# Recognition at a strand edge of an acyl-CoA thioesterase

A helical histidine, lying beside the open edge of a β-sheet, marked the binding site on this acyl-CoA thioesterase from the Terrabacteria group. Its partner was a minibinder of 67 residues. All structures were computed, and all effects on binding were judged from those models rather than measured.

Target sequence: MGATRRTGNPSARRPRAVTETVTRFRVRYAETDAMGIVHHSEYAVWFEAGRSDFFRAAGLAYAECEARGVFLPVTELYVRFSHPAFYDEEVAICTRLAELRSRGLTFRYEVRNAADLLLATGHTRHICVNKNRDVQTIPIWLRQILTGGASVL

Starting binder: MKKRRWAGVIDVHIKLDPGGNKVTVTATNAEILKIEQDKDEVVVTLRPKGSPDKDDEDTVRIPKKKQ

In the starting model, binder residues 10 to 16 paired with the target strand running from Thr75 to Phe81, while a second binder strand passed the target's His40 and Ser41. Each mutant carried substitutions in the binder and was compared with the baseline, the best design up to that point.

## Isoleucine 14 to valine

This mutant was probably a much worse binder, and the baseline stood. Position 14, in the pairing strand, kept its backbone hydrogen bond to the target's Leu77. The contacts did not explain so large a loss, although the longer isoleucine may have helped support the strand.

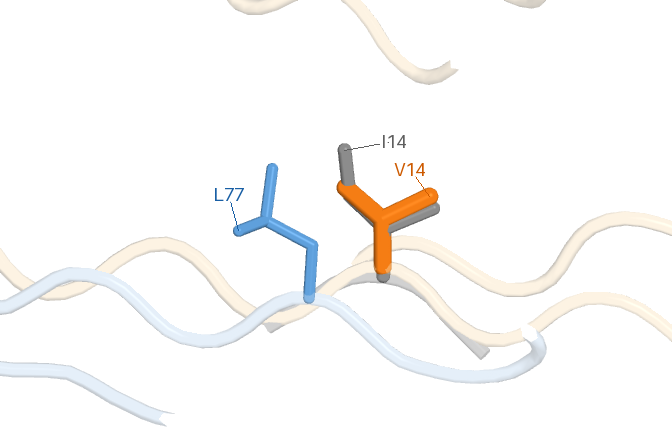
Isoleucine 14 to valine near the target's Leu77, with the old side chain gray, the new one orange and target residues blue. Dashes in these pictures mark polar contacts in a single prediction; the text follows the consensus of the predictions, so the two can differ.

## Proline 48 to methionine and threonine 59 to valine

With these substitutions, the modelled complex seemed more loosely bound, so neither was kept. Met48 rested against the target's His40 and Phe81, where proline had only grazed His40. However, the binder's Val60 lost Phe81, and Val59 no longer paired backbone to backbone with the target's Ser41. The new packing may have displaced existing contacts.

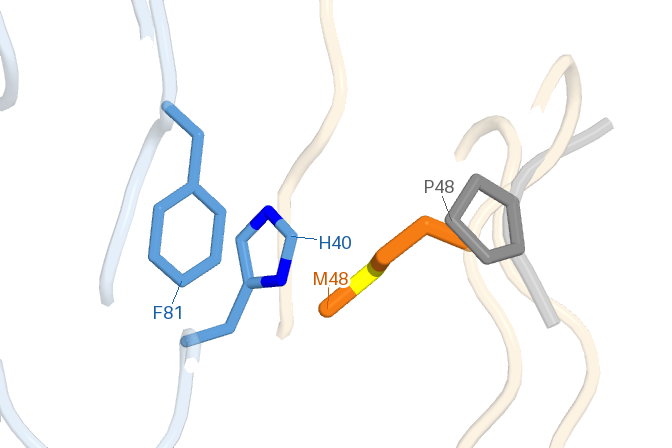
Proline 48 to methionine, with the target's His40 and Phe81.

## Histidine 13 to leucine

After this substitution, the binder was predicted to hold the target more tightly, and the mutant became the baseline. In the pairing strand, histidine had hydrogen-bonded to the target's Glu76 and leaned on Tyr78. Leucine gave up the bond and lay against both. Covering their carbon-rich surfaces was apparently worth more than a polar bond for which water could compete.

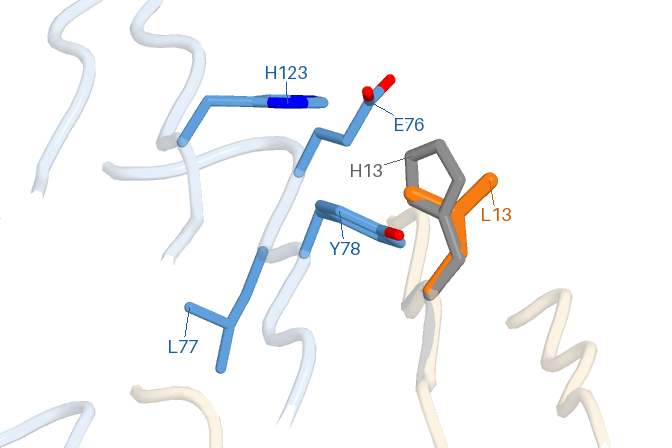
Histidine 13 to leucine, with the target's Glu76, Leu77, Tyr78 and His123.

## Isoleucine 10 to aspartate, aspartate 11 to valine, leucine 16 to glycine and arginine 61 to threonine

The computed verdict was severe impairment, and the set was discarded. No reliable bound arrangement emerged. Ile10 and Leu16 had covered the target's Phe81 and Thr75 at opposite ends of the strand pairing, Asp11 had bonded to Tyr78, and Arg61 had touched Ser41. A charge beside Phe81 and a flexible glycine could both have unsettled the pairing, but no single cause was isolated.

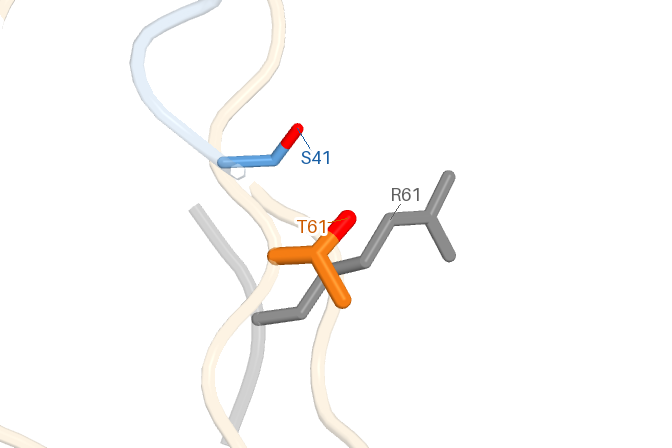
Arginine 61 to threonine near the target's Ser41, with the mutant laid onto the earlier design's pose.

## Arginine 61 to tyrosine and glutamine 67 to tyrosine

Predicted binding was flat, and the baseline remained. Tyr61 reached beyond the target's Ser41 to Ala44 and Val45. At the binder's tail, Tyr67 spread over the target's Arg51, Phe55, Tyr62, Leu72 and His126, and bonded to the backbone of Arg51 and Ser52. Loss of glutamine's side-chain hydrogen bonds to that pair may have offset the broader contact.

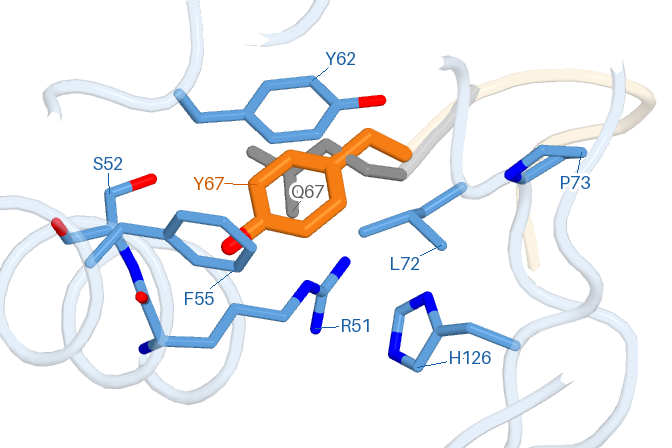
Glutamine 67 to tyrosine, with target residues including Arg51, Ser52, Phe55 and Tyr62.

## Aspartate 11 to glutamate and isoleucine 14 to leucine

This pair weakened the predicted affinity and was dropped. Glu11 preserved aspartate's contacts with the target's Tyr78 and Arg80, and Leu14 kept the backbone bond to Leu77, so the contacts offered little explanation. Together with the valine mutant, the result suggested a preference for isoleucine's shape at position 14, though glutamate could also have contributed.

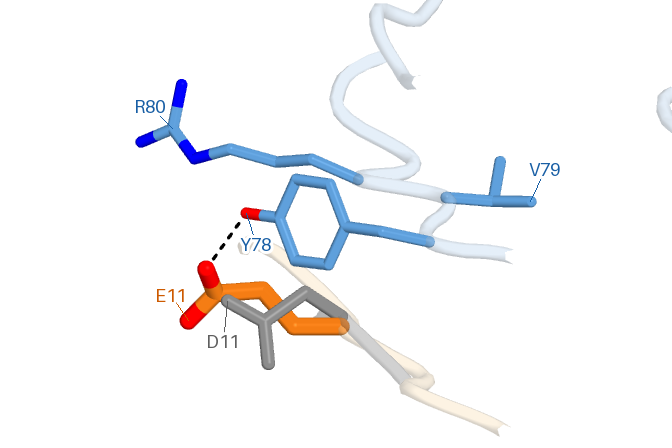
Aspartate 11 to glutamate, with the target's Tyr78, Val79 and Arg80.

## Valine 9 to arginine, leucine 13 to isoleucine, lysine 15 to serine and aspartate 58 to tyrosine

This mutant was probably a far worse binder and was set aside. Arg9 gained a hydrogen bond to the target's Ser82 but brought positive charge close to Arg80. Tyr58 lost aspartate's bond to the backbone of the target's His40. Ile13 kept leucine's partners, while Ser15 bonded to the target's Glu76. Repulsion and the lost bond were plausible causes, neither tested alone.

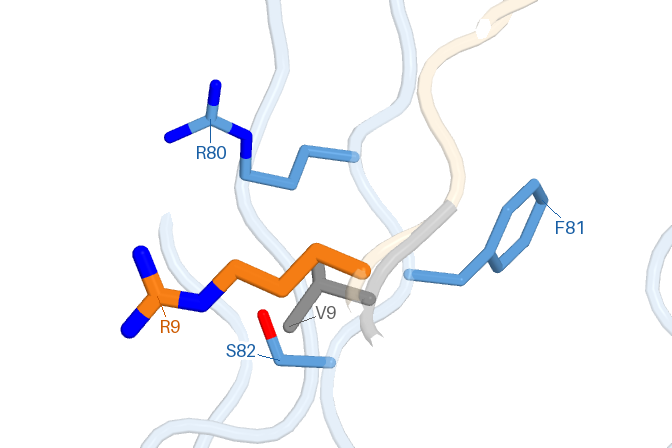
Valine 9 to arginine, with the target's Arg80, Phe81 and Ser82.

## Lysine 65 to leucine and lysine 66 to leucine

With both leucines, the modelled complex seemed more loosely bound, and the lysines stayed. Their backbones had hydrogen-bonded to the target's Arg133 and Val74, respectively. Leu65 found no lasting partner and Leu66 only brushed the surface, suggesting that the tail had shifted without gaining useful hydrophobic contact.

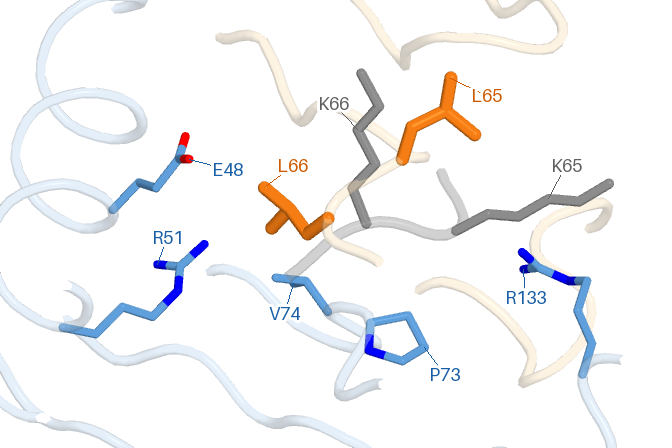
Lysines 65 and 66 to leucine, with target residues including Pro73, Val74 and Arg133.

## Leucine 46 to tyrosine and isoleucine 62 to leucine

After these substitutions, the binder was expected to grip more tightly, and both entered the baseline. Strand residue Leu46 had made no persistent contact, whereas tyrosine lay against the target's His40 and hydrogen-bonded to it. Leu62 retained contact with the target's Val74, Glu76 and Leu77, and the binder's Val60 now reached Leu77. Tyrosine's ring and hydroxyl seemed well suited to histidine, but the credit belonged to the pair.

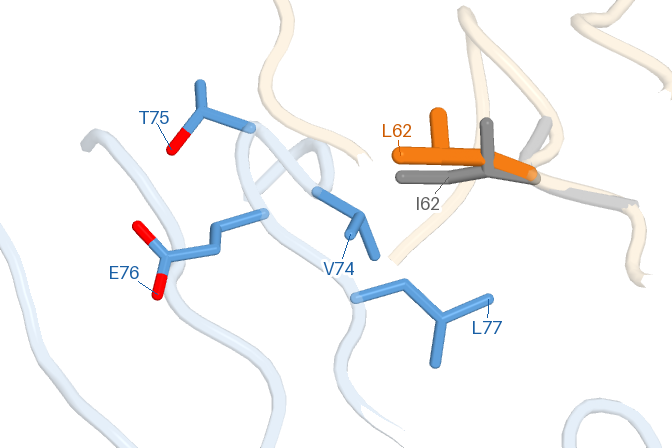
Isoleucine 62 to leucine, with the target's Val74, Thr75, Glu76 and Leu77.

## Valine 9 to proline

The computed verdict was no appreciable change, so valine stayed. In the loop before the pairing strand, proline still touched the target's Arg80 but lost Ser82. The binder's Asp11 gained a salt bridge to Arg80, perhaps balancing the loss.

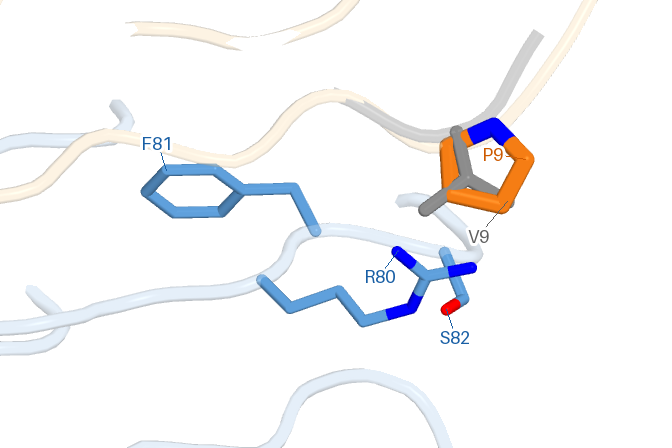
Valine 9 to proline, with the target's Arg80, Phe81 and Ser82.

## Lysine 2 to arginine, isoleucine 10 to leucine, aspartate 11 to glutamate and lysine 65 to isoleucine

Predicted binding was down, and none was retained. Lys2 had bonded to the backbone of the target's Met35 and touched Ile37 and Phe86, but arginine merely rested on Met35. Leu10 and Glu11 kept their predecessors' contacts, and position 65 remained marginal. Both mutants containing Glu11 had now fared worse, although always with other substitutions present.

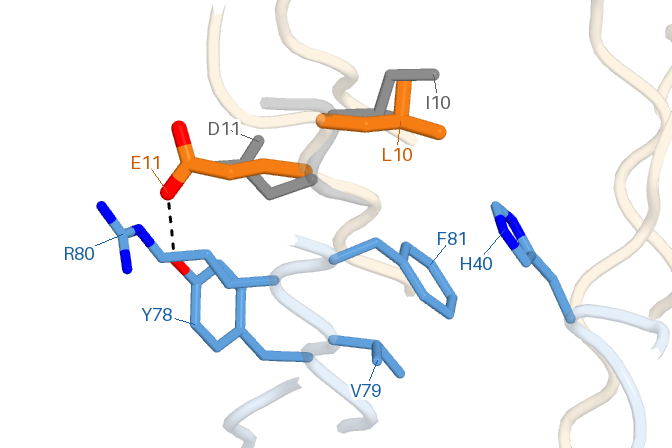
Aspartate 11 to glutamate and isoleucine 10 to leucine, with target residues including Tyr78, Arg80 and Phe81.

## Methionine 1 to glutamine, valine 9 to proline, glycine 19 to lysine and aspartate 56 to tyrosine

This set improved the predicted affinity and became the baseline. Loop residue Asp56 had lacked a steady partner, but tyrosine hydrogen-bonded to the target's His40, and the binder's Trp6 settled against His40 and His83. Gln1 stayed clear of the target, Lys19 only skimmed its Arg133 and Asp134, and Pro9 had been neutral alone. Tyr56 was therefore the likeliest contributor, though it was never isolated.

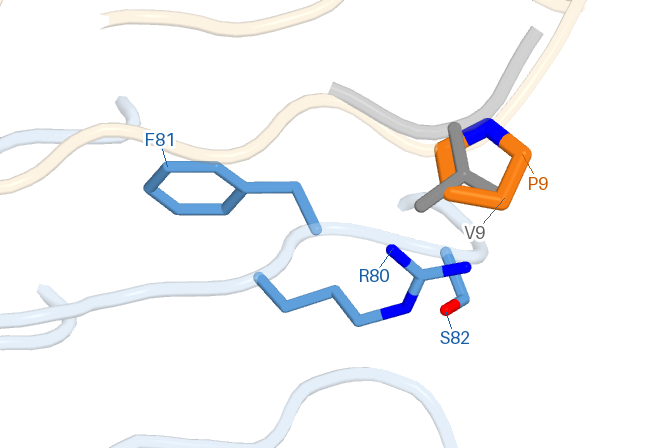
Valine 9 to proline in the combined mutant, with the target's Arg80, Phe81 and Ser82.

## Leucine 16 to phenylalanine, aspartate 58 to proline, arginine 61 to asparagine and leucine 62 to isoleucine

This mutant was probably a worse binder and was not pursued. Phe16 kept its backbone bond to the target's Thr75 but lost the side-chain contact. Pro58, lacking an amide hydrogen and a polar side chain, lost the bond to the target's His40 backbone. Asn61 loosened contact with the target's Ser41, while Ile62 added Thr75. The losses apparently outweighed the gains.

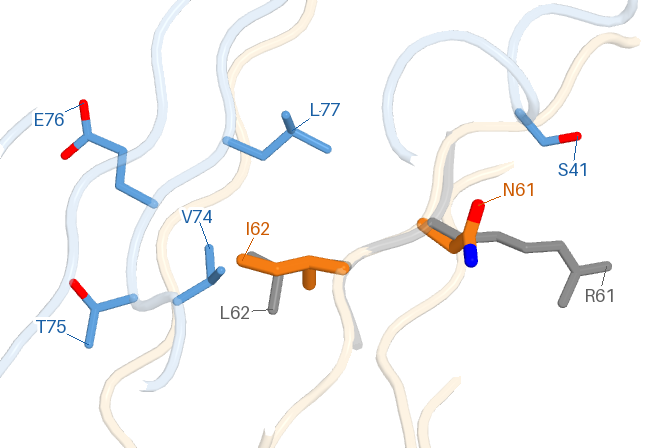
Leucine 62 to isoleucine and arginine 61 to asparagine, with the target's Ser41 and Val74 through Leu77.

## Lysine 2 to proline, arginine 5 to tyrosine, threonine 59 to serine and lysine 66 to alanine

With these substitutions, the modelled complex seemed just as tightly bound, leaving the baseline in place. Tyr5 exchanged a salt bridge with the target's Asp33 for contact with Met35, and Ala66 nestled against the target's Tyr62, Phe71 and Pro73. Ser59 preserved the backbone pairing with Ser41, and position 2 remained free. Gains and losses may have cancelled.

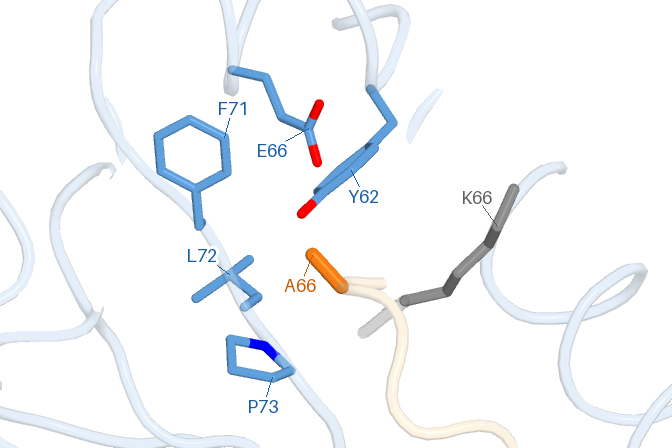
Lysine 66 to alanine, with target residues including Tyr62, Phe71 and Pro73.

## Proline 9 to serine

After this substitution, the binder was predicted to hold on about as tightly as before, and proline stayed. Serine kept contact with the target's Arg80 and added a hydrogen bond to Ser82. This loop position appeared tolerant of small, uncharged residues.

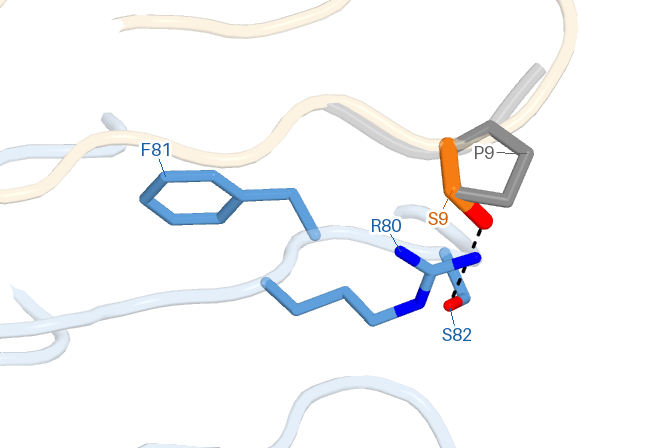
Proline 9 to serine, with the target's Arg80, Phe81 and Ser82.

## Tryptophan 6 to tyrosine

The computed verdict was essentially no change, and tryptophan was kept. Both loop residues rested on the target's His40, but tyrosine traded His83 and Pro84 for Phe81. Either aromatic ring seemed able to cover this patch.

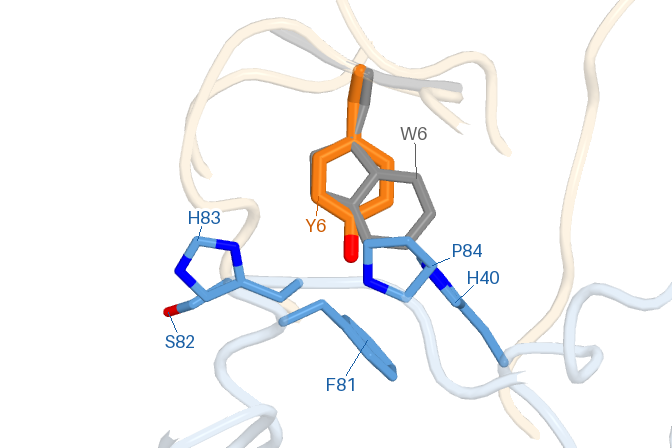
Tryptophan 6 to tyrosine, with target residues including His40, Phe81, His83 and Pro84.

## Valine 12 to tyrosine

Predicted binding was down, so valine remained. Tyrosine kept the strand's backbone bond to the target's Val79 and pressed against Leu77, Val79 and Phe81. However, the binder's Val60 lost Leu77 and Phe81, and its Asp58 no longer rested on His40. The large ring probably crowded out neighbours that had already fitted well.

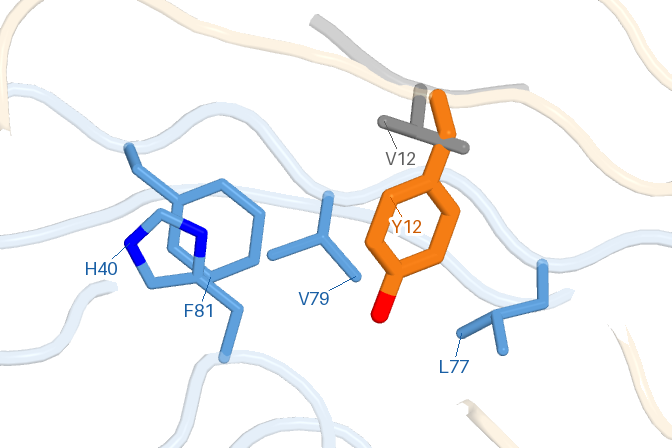
Valine 12 to tyrosine, with the target's His40, Leu77, Val79 and Phe81.

## What the predictions favored

The best design carried Gln1, Pro9, Leu13, Lys19, Tyr46, Tyr56 and Leu62. It was predicted to bind far better than the starting binder, with a confidently modelled interface.

Final binder: QKKRRWAGPIDVLIKLDPKGNKVTVTATNAEILKIEQDKDEVVVTYRPKGSPDKDYEDTVRLPKKKQ

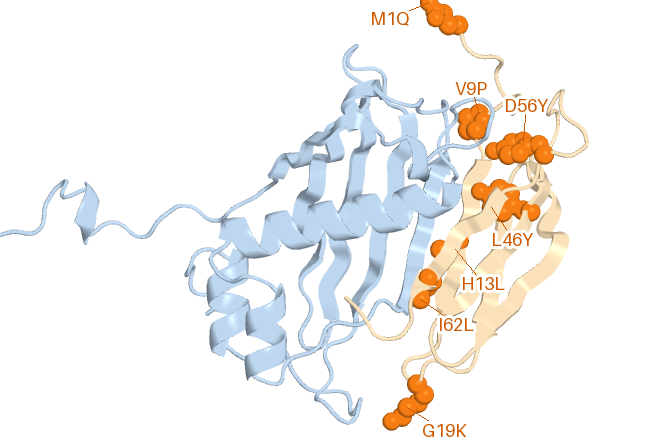
The final complex, with the target pale blue, the binder pale orange and side chains differing from the start as orange spheres.

The predictions favored a binder strand whose positions 10, 12, 14 and 16 paired with the target's Phe81, Val79, Leu77 and Thr75. Aliphatic residues suited it, particularly compact valine at 12 and isoleucine at 14. On its other face, Leu13 covered the target's Glu76 and Tyr78, while Asp11 engaged Tyr78 and Arg80.

Around the target's His40, the favored designs placed an aromatic ring at 6, hydrogen-bonding tyrosines at 46 and 56, and aspartate at 58, although the evidence for the last three came from combined substitutions. Binder residue 59 paired with the target's Ser41, and Val60 and Leu62 covered its Leu77.

The models argued against bulk that displaced the binder's Val60 and, less directly, against positive charge beside the target's Arg80 or loss of the backbone bonds at His40 and Ser41. Extra contact at the binder's tail brought no predicted advantage.